# Fitting a minibinder to a winged helix-turn-helix regulator

A site that sets hydrophobic side chains beside histidine and arginines poses a double problem: a partner must cover a greasy surface while accommodating polar groups that lose their water. Here the site lay on a winged helix-turn-helix transcriptional regulator from Actinomycetes, and the partner was a 79-residue minibinder. All structures were computer models, and effects on binding were predicted from them rather than measured.

Target sequence: MGALDWQIQSAALSALHRALRVIWELQQEPAGFRELRRRADAMSSSVLTDRLRELTEAGIVATDADGVYHLTELGNALRPSLEPLRVWAERWSTELSARQGDDDS

Starting binder: SIPLLQLYLADISFFFDGEMLRRLDRIYDRLERKGVSLVEYAERVSRGLARRERRRGHLTPEEAMEIMEEAADRLVAAA

Predicted complex (target, then binder):
């Protein structure tokens, strides 16, 4: 499970980041495809299309009759759901540093 | 792997700051364009974070992003 497993994990990380970027942009303001492309200028049209499709299928994003994307209620709930994890991650970073200092024997 | 987990958690932490997400988006675009292994990137980032945390015990989000950008710059230049 060496190199192939790492490639899968790496692709998942990039895809997660792109999805989070789209969700963040839509949290600021609903937007059509062209506006999202402009806001996320490092993301190609195909990558953005794939993320929007996936997020729509997952119930996180929806589109109206005019082609404007917005976050669903579930999509809007993501930010407060991630806050405790962010706090935990800060604690973990501190704990890891302390263990490295203590384990110098 | 701990380095990959650190990158996942950084991405989640940066979700709360759109400027940080934009900078990270550019990092991944550059790494992908040059065919740089994200495993190698994660390992280099992990070492940089550990060095800074040993000195201070805690990193600000900007310090973490600078380390991540430096790692990307070095690996892209070497590719």
């Amino acid at each position: 499970m060496g190199a192939l497993d790492w490639q899968i994990q790496s692709a998942a990380l990039s895809a997660l980041h792109r999805a989070l970027r789209v969700i963040w942009e839509l949290q600021q303001e609903p937007a059509g495809f062209r506006e999202l492309r402009r806001r996320a200028d490092a993301m190609s049209s195909s990558v953005l299309t794939d993320r929007l499709r996936e997020l729509t299928e997952a119930g996180i994003v929806a589109t109206d009759a005019d082609g404007v994307y917005h976050l669903t209620e579930l999509g809007n709930a993501l930010r407060p759901s991630l806050e405790p994890l962010r706090v935990w991650a800060e604690r973990w970073s501190t704990e890891l540093s302390a263990r490295q200092g203590d384990d110098d024997s | 792997s701990i380095p990959l987990l650190q990158l996942y958690l950084a991405d989640i932490s940066f979700f709360f700051d759109g400027e940080m997400l934009r900078r990270l988006d550019r990092i991944y675009d550059r790494l992908e364009r040059k065919g740089v292994s994200l495993v190698e990137y994660a390992e280099r980032v992990s070492r940089g974070l550990a060095r800074r945390e040993r000195r201070r015990g805690h990193l600000t989000p900007e310090e973490a992003m600078e380390i991540m950008e430096e790692a990307a710059d070095r690996l892209v230049a070497a590719a």

The binder's first helix lay along target leucines and tryptophans, its second faced target His17, Arg18 and Arg21, and its third made scattered contacts. Each variant was compared with the parent sequence, meaning the best design at that point.

## F15L

With F15L present, the predicted hold on the target loosened. Phe15, in the binder's first helix, had nestled among target Leu20, Ile23, Trp24, Gln27, Arg79 and Leu82. The variant could not be placed reliably; leucine was perhaps too small for this pocket.

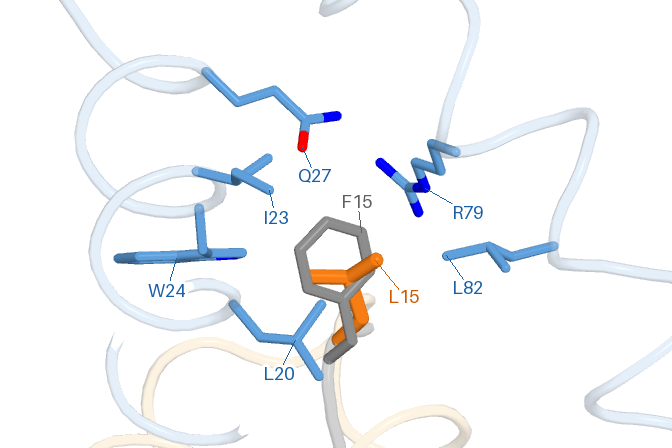
F15L near target Leu20, Ile23, Trp24 and Leu82, with the old side chain gray, the new one orange and target residues blue. Only one of the repeated predictions is pictured each time, with dashes for its possible hydrogen bonds; the description keeps to bonds found in a majority of the models.

## D25Q

Predicted binding worsened with D25Q. In the binder's second helix, Asp25 had hydrogen-bonded to target His17 and formed salt bridges with Arg18 and Arg21. Neutral glutamine touched His17 and hydrogen-bonded to Arg21 but surrendered the charge pairing. A new bridge from binder Asp29 to target Arg18 apparently did not compensate.

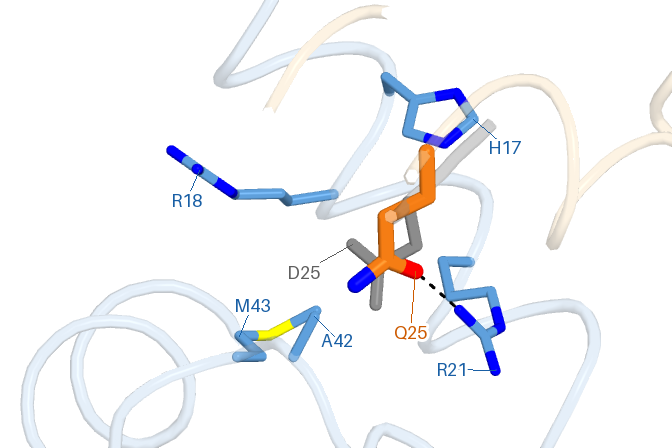
D25Q beside target His17, Arg18 and Arg21.

## Y8S

Variant Y8S showed a loss in computed affinity. Tyr8, in the binder's first helix, had rested against target Leu13 and Leu16 and hydrogen-bonded to the backbone of Gln9 and Leu13. No dependable pose emerged with serine, which probably could not replace the ring's packing.

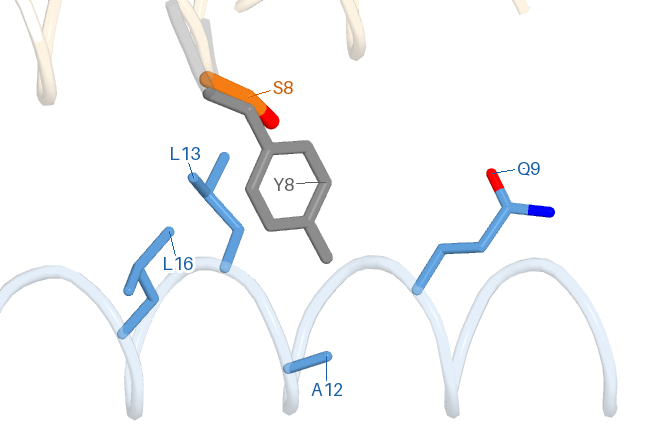
Y8S with target Gln9, Leu13 and Leu16.

## F15I

Modelled with the target, the F15I variant seemed a weaker binder. Isoleucine still reached target Leu20 and Leu82 but lost Ile23, Trp24, Gln27 and Arg79, suggesting that hydrophobicity without the ring's reach was insufficient.

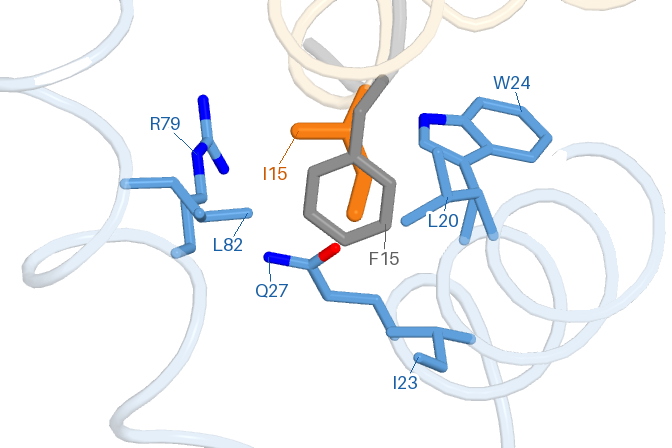
F15I among target Leu20, Ile23, Trp24 and Leu82.

## F16L

The F16L change compromised predicted affinity. Binder Phe16, on the first helix, had lain against target Arg79, Leu82, Glu83 and Arg86. Charged residues have hydrocarbon stems that a broad ring may cover better than leucine, although the variant's placement was uncertain. The starting design remained the parent sequence.

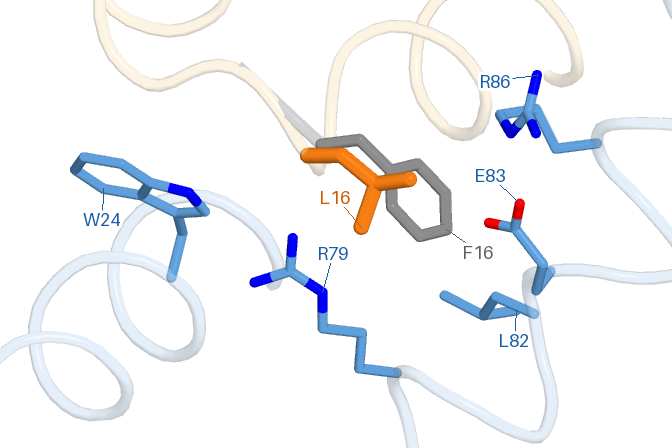
F16L beside target Arg79, Leu82, Glu83 and Arg86.

## L38E

With L38E present, the modelled hold tightened. Leu38, in the binder's third helix, had touched only target Ser10. Glutamate lay against Ser10, Ala11 and Leu13 and hydrogen-bonded to the backbone of Ala12, Leu13 and Ser14. A carboxylate can accept bonds from backbone amides, as leucine's side chain cannot, which plausibly explained the gain. The change was carried forward.

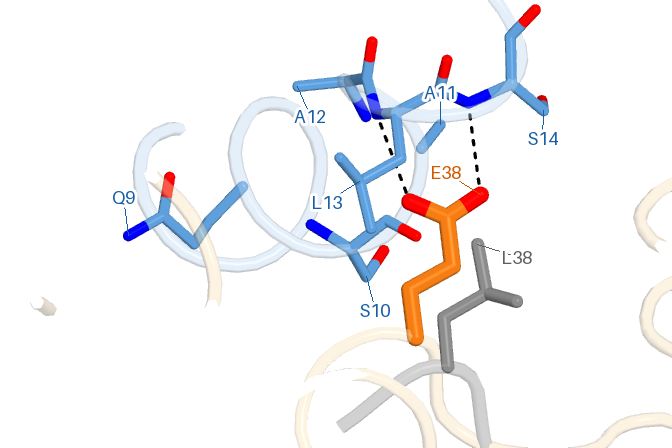
L38E alongside target Gln9 through Ser14.

## L7V+R22Q+L24G

Predicted binding improved with L7V+R22Q+L24G, and all three changes were kept. On the binder's first helix, Val7 preserved contact with target Leu13. On the second, Arg22 had only grazed target Arg21, whereas Gln22 hydrogen-bonded to it and to target Asp41. Binder Gly24 largely gave up leucine's contact with target His17, and binder Asp11 lost its bond to that histidine. Replacing a like charge with a neutral bonding partner may have helped, but no change was tested alone.

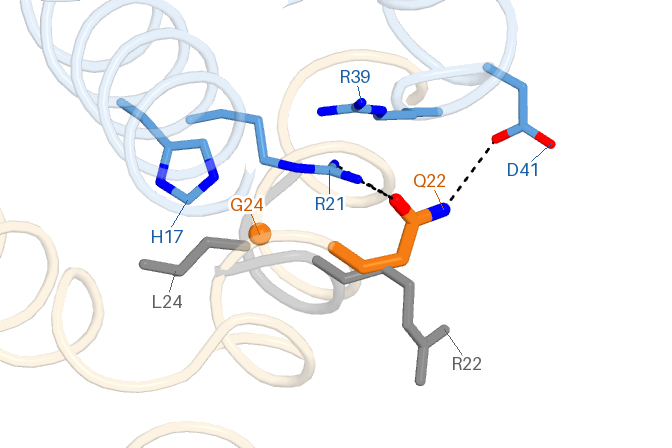
R22Q+L24G with target His17, Arg21 and Asp41.

## L21R+D25V+Y28F

Variant L21R+D25V+Y28F showed a large loss in computed affinity. Along the binder's second helix, Leu21 had met target Arg21 and Trp24, Asp25 had paired with Arg18 and Arg21, and Tyr28 had covered Leu13, Ser14 and His17. No trustworthy pose resulted. Adding a cation and removing an anion near arginines was probably unfavorable, though the individual effects could not be separated.

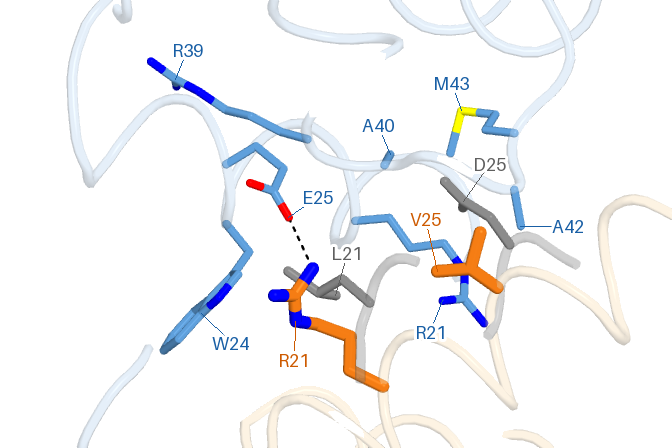
L21R+D25V near target Arg21, Trp24 and Met43.

## E53Q

The modelled E53Q variant seemed no different as a binder and was not retained. Like glutamate, glutamine at this third-helix position hydrogen-bonded to target Ser93 and Ser97, and it added a bond to Thr94. These neutral partners apparently had no need of a charge.

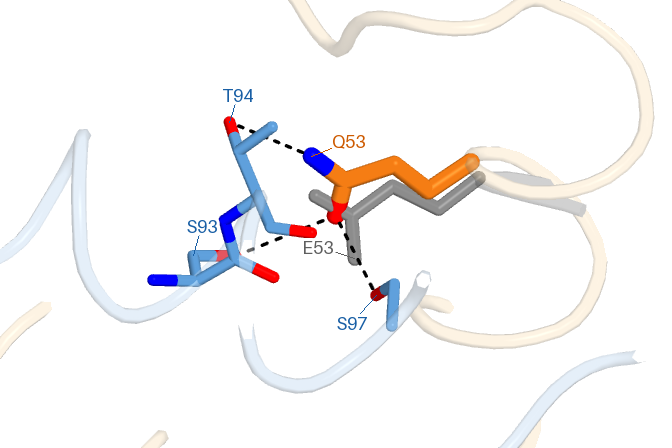
E53Q facing target Ser93, Thr94 and Ser97.

## L4R

The L4R change left predicted affinity about the same. Leu4, early in the binder's first helix, had leaned on target Leu13; arginine merely brushed Gln9, Ala12 and Leu13. Binder Asp11 regained its bond to target His17, possibly offsetting the lost packing. The parent sequence kept leucine.

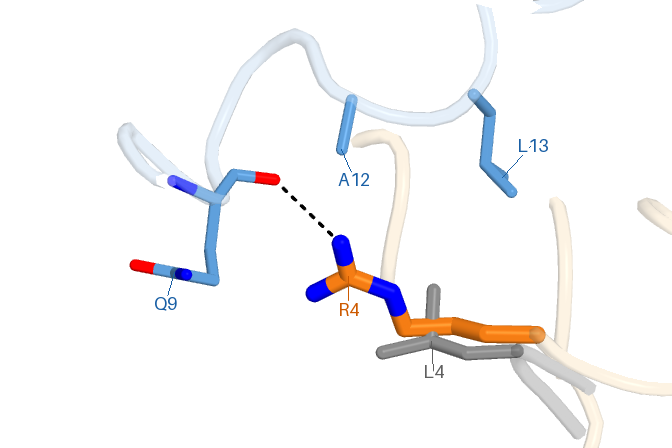
L4R near target Gln9, Ala12 and Leu13.

## D29T

With D29T in place, the predicted grip tightened. Asp29, on the binder's second helix, had scarcely reached target Arg18 and Ala42. Threonine hydrogen-bonded to Arg18 and the Ala42 backbone, suggesting that a well-placed neutral group outweighed a loosely engaged charge. Meanwhile target His17 gained a bond from binder Asp11 and lost one from Asp25. The change joined the parent sequence.

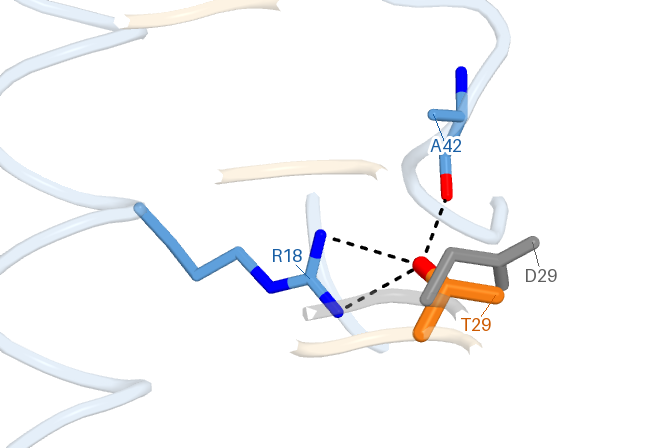
D29T with target Arg18 and Ala42.

## D25Q alongside binder Thr29

Predicted binding worsened sharply with D25Q in this background. Glutamine hydrogen-bonded to target Arg21 and touched Ala42 and Met43, but the salt bridges to Arg18 and Arg21 vanished. The penalty may have exceeded the earlier one because binder Thr29, unlike aspartate, could offer no substitute bridge.

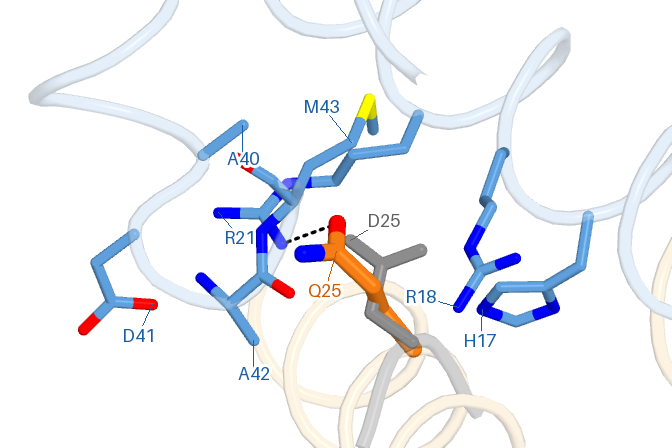
D25Q among target Arg18, Arg21, Ala42 and Met43.

## D11K

Variant D11K showed a steep fall in computed affinity. Asp11, on the binder's first helix, had hydrogen-bonded to target His17; lysine only rested against it, and binder Gln22 lost its bond to target Arg21. Since an earlier parent sequence had fared well without the histidine bond, lysine's length or positive charge probably contributed.

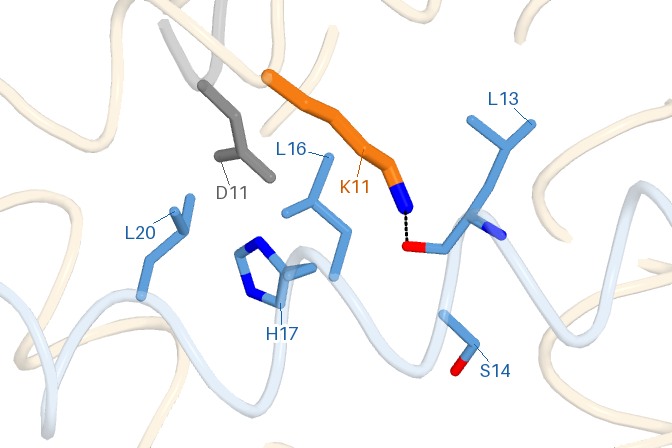
D11K beside target Leu16, His17 and Leu20.

## D25E

In the modelled complex, the D25E variant appeared a weaker binder. Glutamate kept the salt bridge to target Arg21 and reached the Met43 backbone, but touched Arg18 without pairing with it. Binder Gln22 and Thr29 also lost bonds to target Arg21 and Ala42, respectively. The extra methylene seemingly put the polar network out of register.

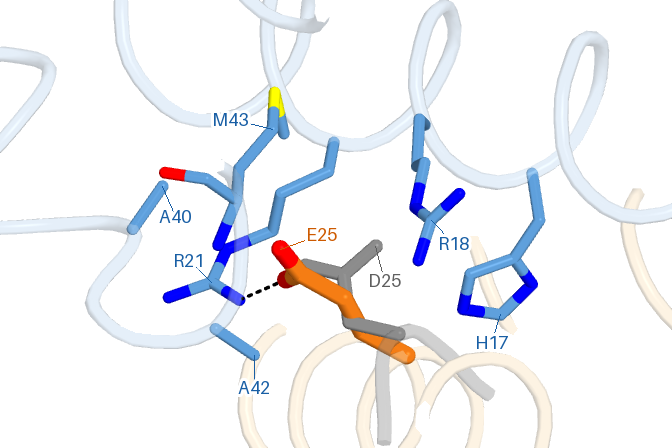
D25E with target Arg18, Arg21 and Met43.

## I12E

The I12E change severely compromised predicted affinity. Ile12, in the binder's first helix, had fitted against target Leu82, Leu85 and Arg86. The variant had no reliable pose, but burying a carboxylate among leucines would probably cost more than the nearby arginine could repay.

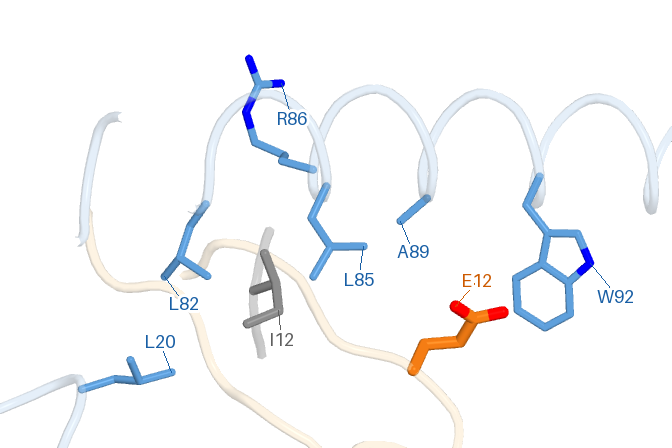
I12E laid onto the parent sequence's pose, near target Leu82, Leu85 and Arg86.

## F15L revisited

With F15L in the updated parent sequence, the predicted hold again loosened. Phenylalanine had spanned target Leu20, Ile23, Trp24, Arg79 and Leu82, whereas leucine reached only Leu20. Binder Ile12 also lost target Leu82, supporting the idea of an underfilled pocket.

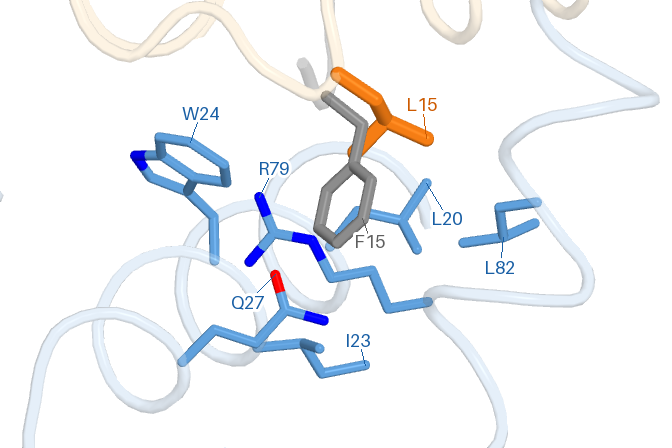
F15L among target Leu20, Trp24, Arg79 and Leu82.

## R54K

Predicted binding held steady with R54K, which was not adopted. Arg54, in the binder's third helix, had lain against target Gln100; lysine instead formed a salt bridge with Asp104. An ion pair so near the target's chain end may have been too exposed to add much.

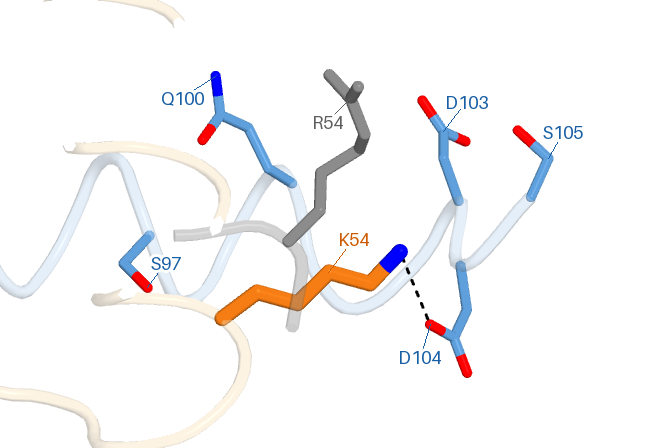
R54K near target Gln100, Asp103 and Asp104.

## D11L

Variant D11L showed a loss in computed affinity. Leucine traded the hydrogen bond to target His17 for packing against Leu16, His17 and Leu20, while bonds elsewhere were both made and broken. Together with D11K, this suggested that a short, acidic side chain suited the position better.

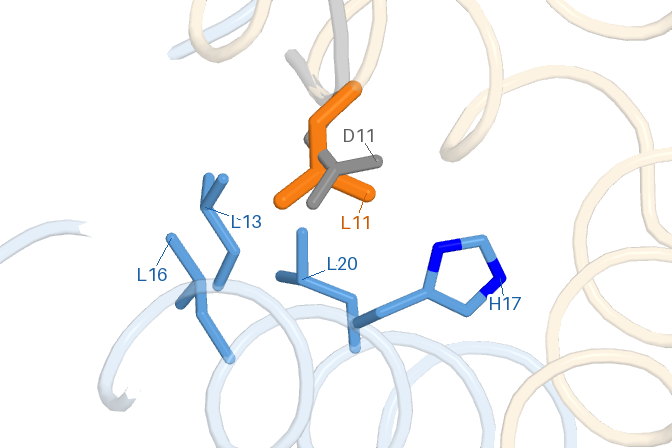
D11L with target Leu16, His17 and Leu20.

## G24S+Y41Q+R54F

The modelled G24S+Y41Q+R54F variant seemed a far weaker binder and was discarded. Binder Gly24, on the second helix, and Tyr41, on the third, had only skimmed target His17 and Leu13, respectively, while Arg54 had touched target Gln100. The variant could not be positioned with confidence, and these modest contacts did not explain the loss.

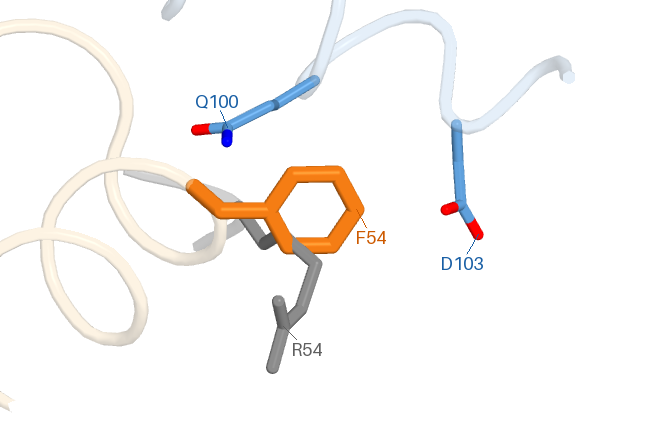
R54F laid onto the parent sequence's pose, near target Gln100 and Asp103.

## What the target favored

The best design carried L7V+R22Q+L24G+D29T+L38E and was predicted to bind far better than the start, with a confidently modelled interface.

Final binder: SIPLLQVYLADISFFFDGEMLQRGDRIYTRLERKGVSEVEYAERVSRGLARRERRRGHLTPEEAMEIMEEAADRLVAAA

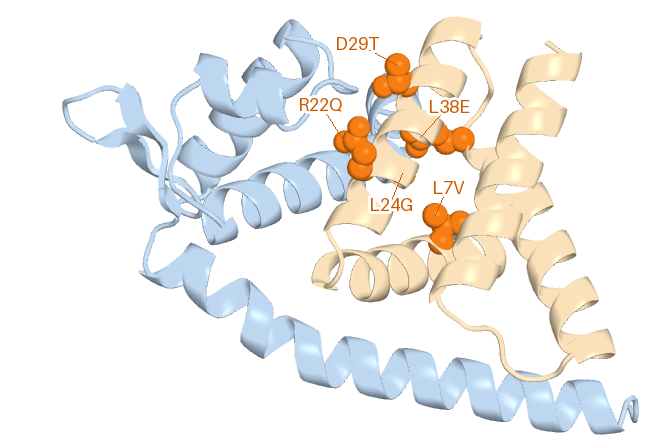
The final complex, with the target pale blue, the binder pale orange and side chains that differ from the start as orange spheres.

On the binder's first helix, the predictions favored bulky, largely nonpolar side chains: Tyr8 against target Leu13 and Leu16, Ile12 against Leu82 and Leu85, and the rings of Phe15 and Phe16 over the surface around target Leu82.

Among polar contacts, they favored precise reach. Binder Asp25 paired with both target Arg18 and Arg21, binder Asp11 met target His17, and binder Glu38 engaged the target backbone from Ala12 to Ser14. Neutral hydrogen bonding suited binder position 29 and possibly position 22, while positions 4, 53 and 54 tolerated the single changes tried.

The predictions argued against shrinking the first helix's aromatics, putting an acid at binder position 12, placing lysine or leucine at position 11, and neutralizing or lengthening binder Asp25.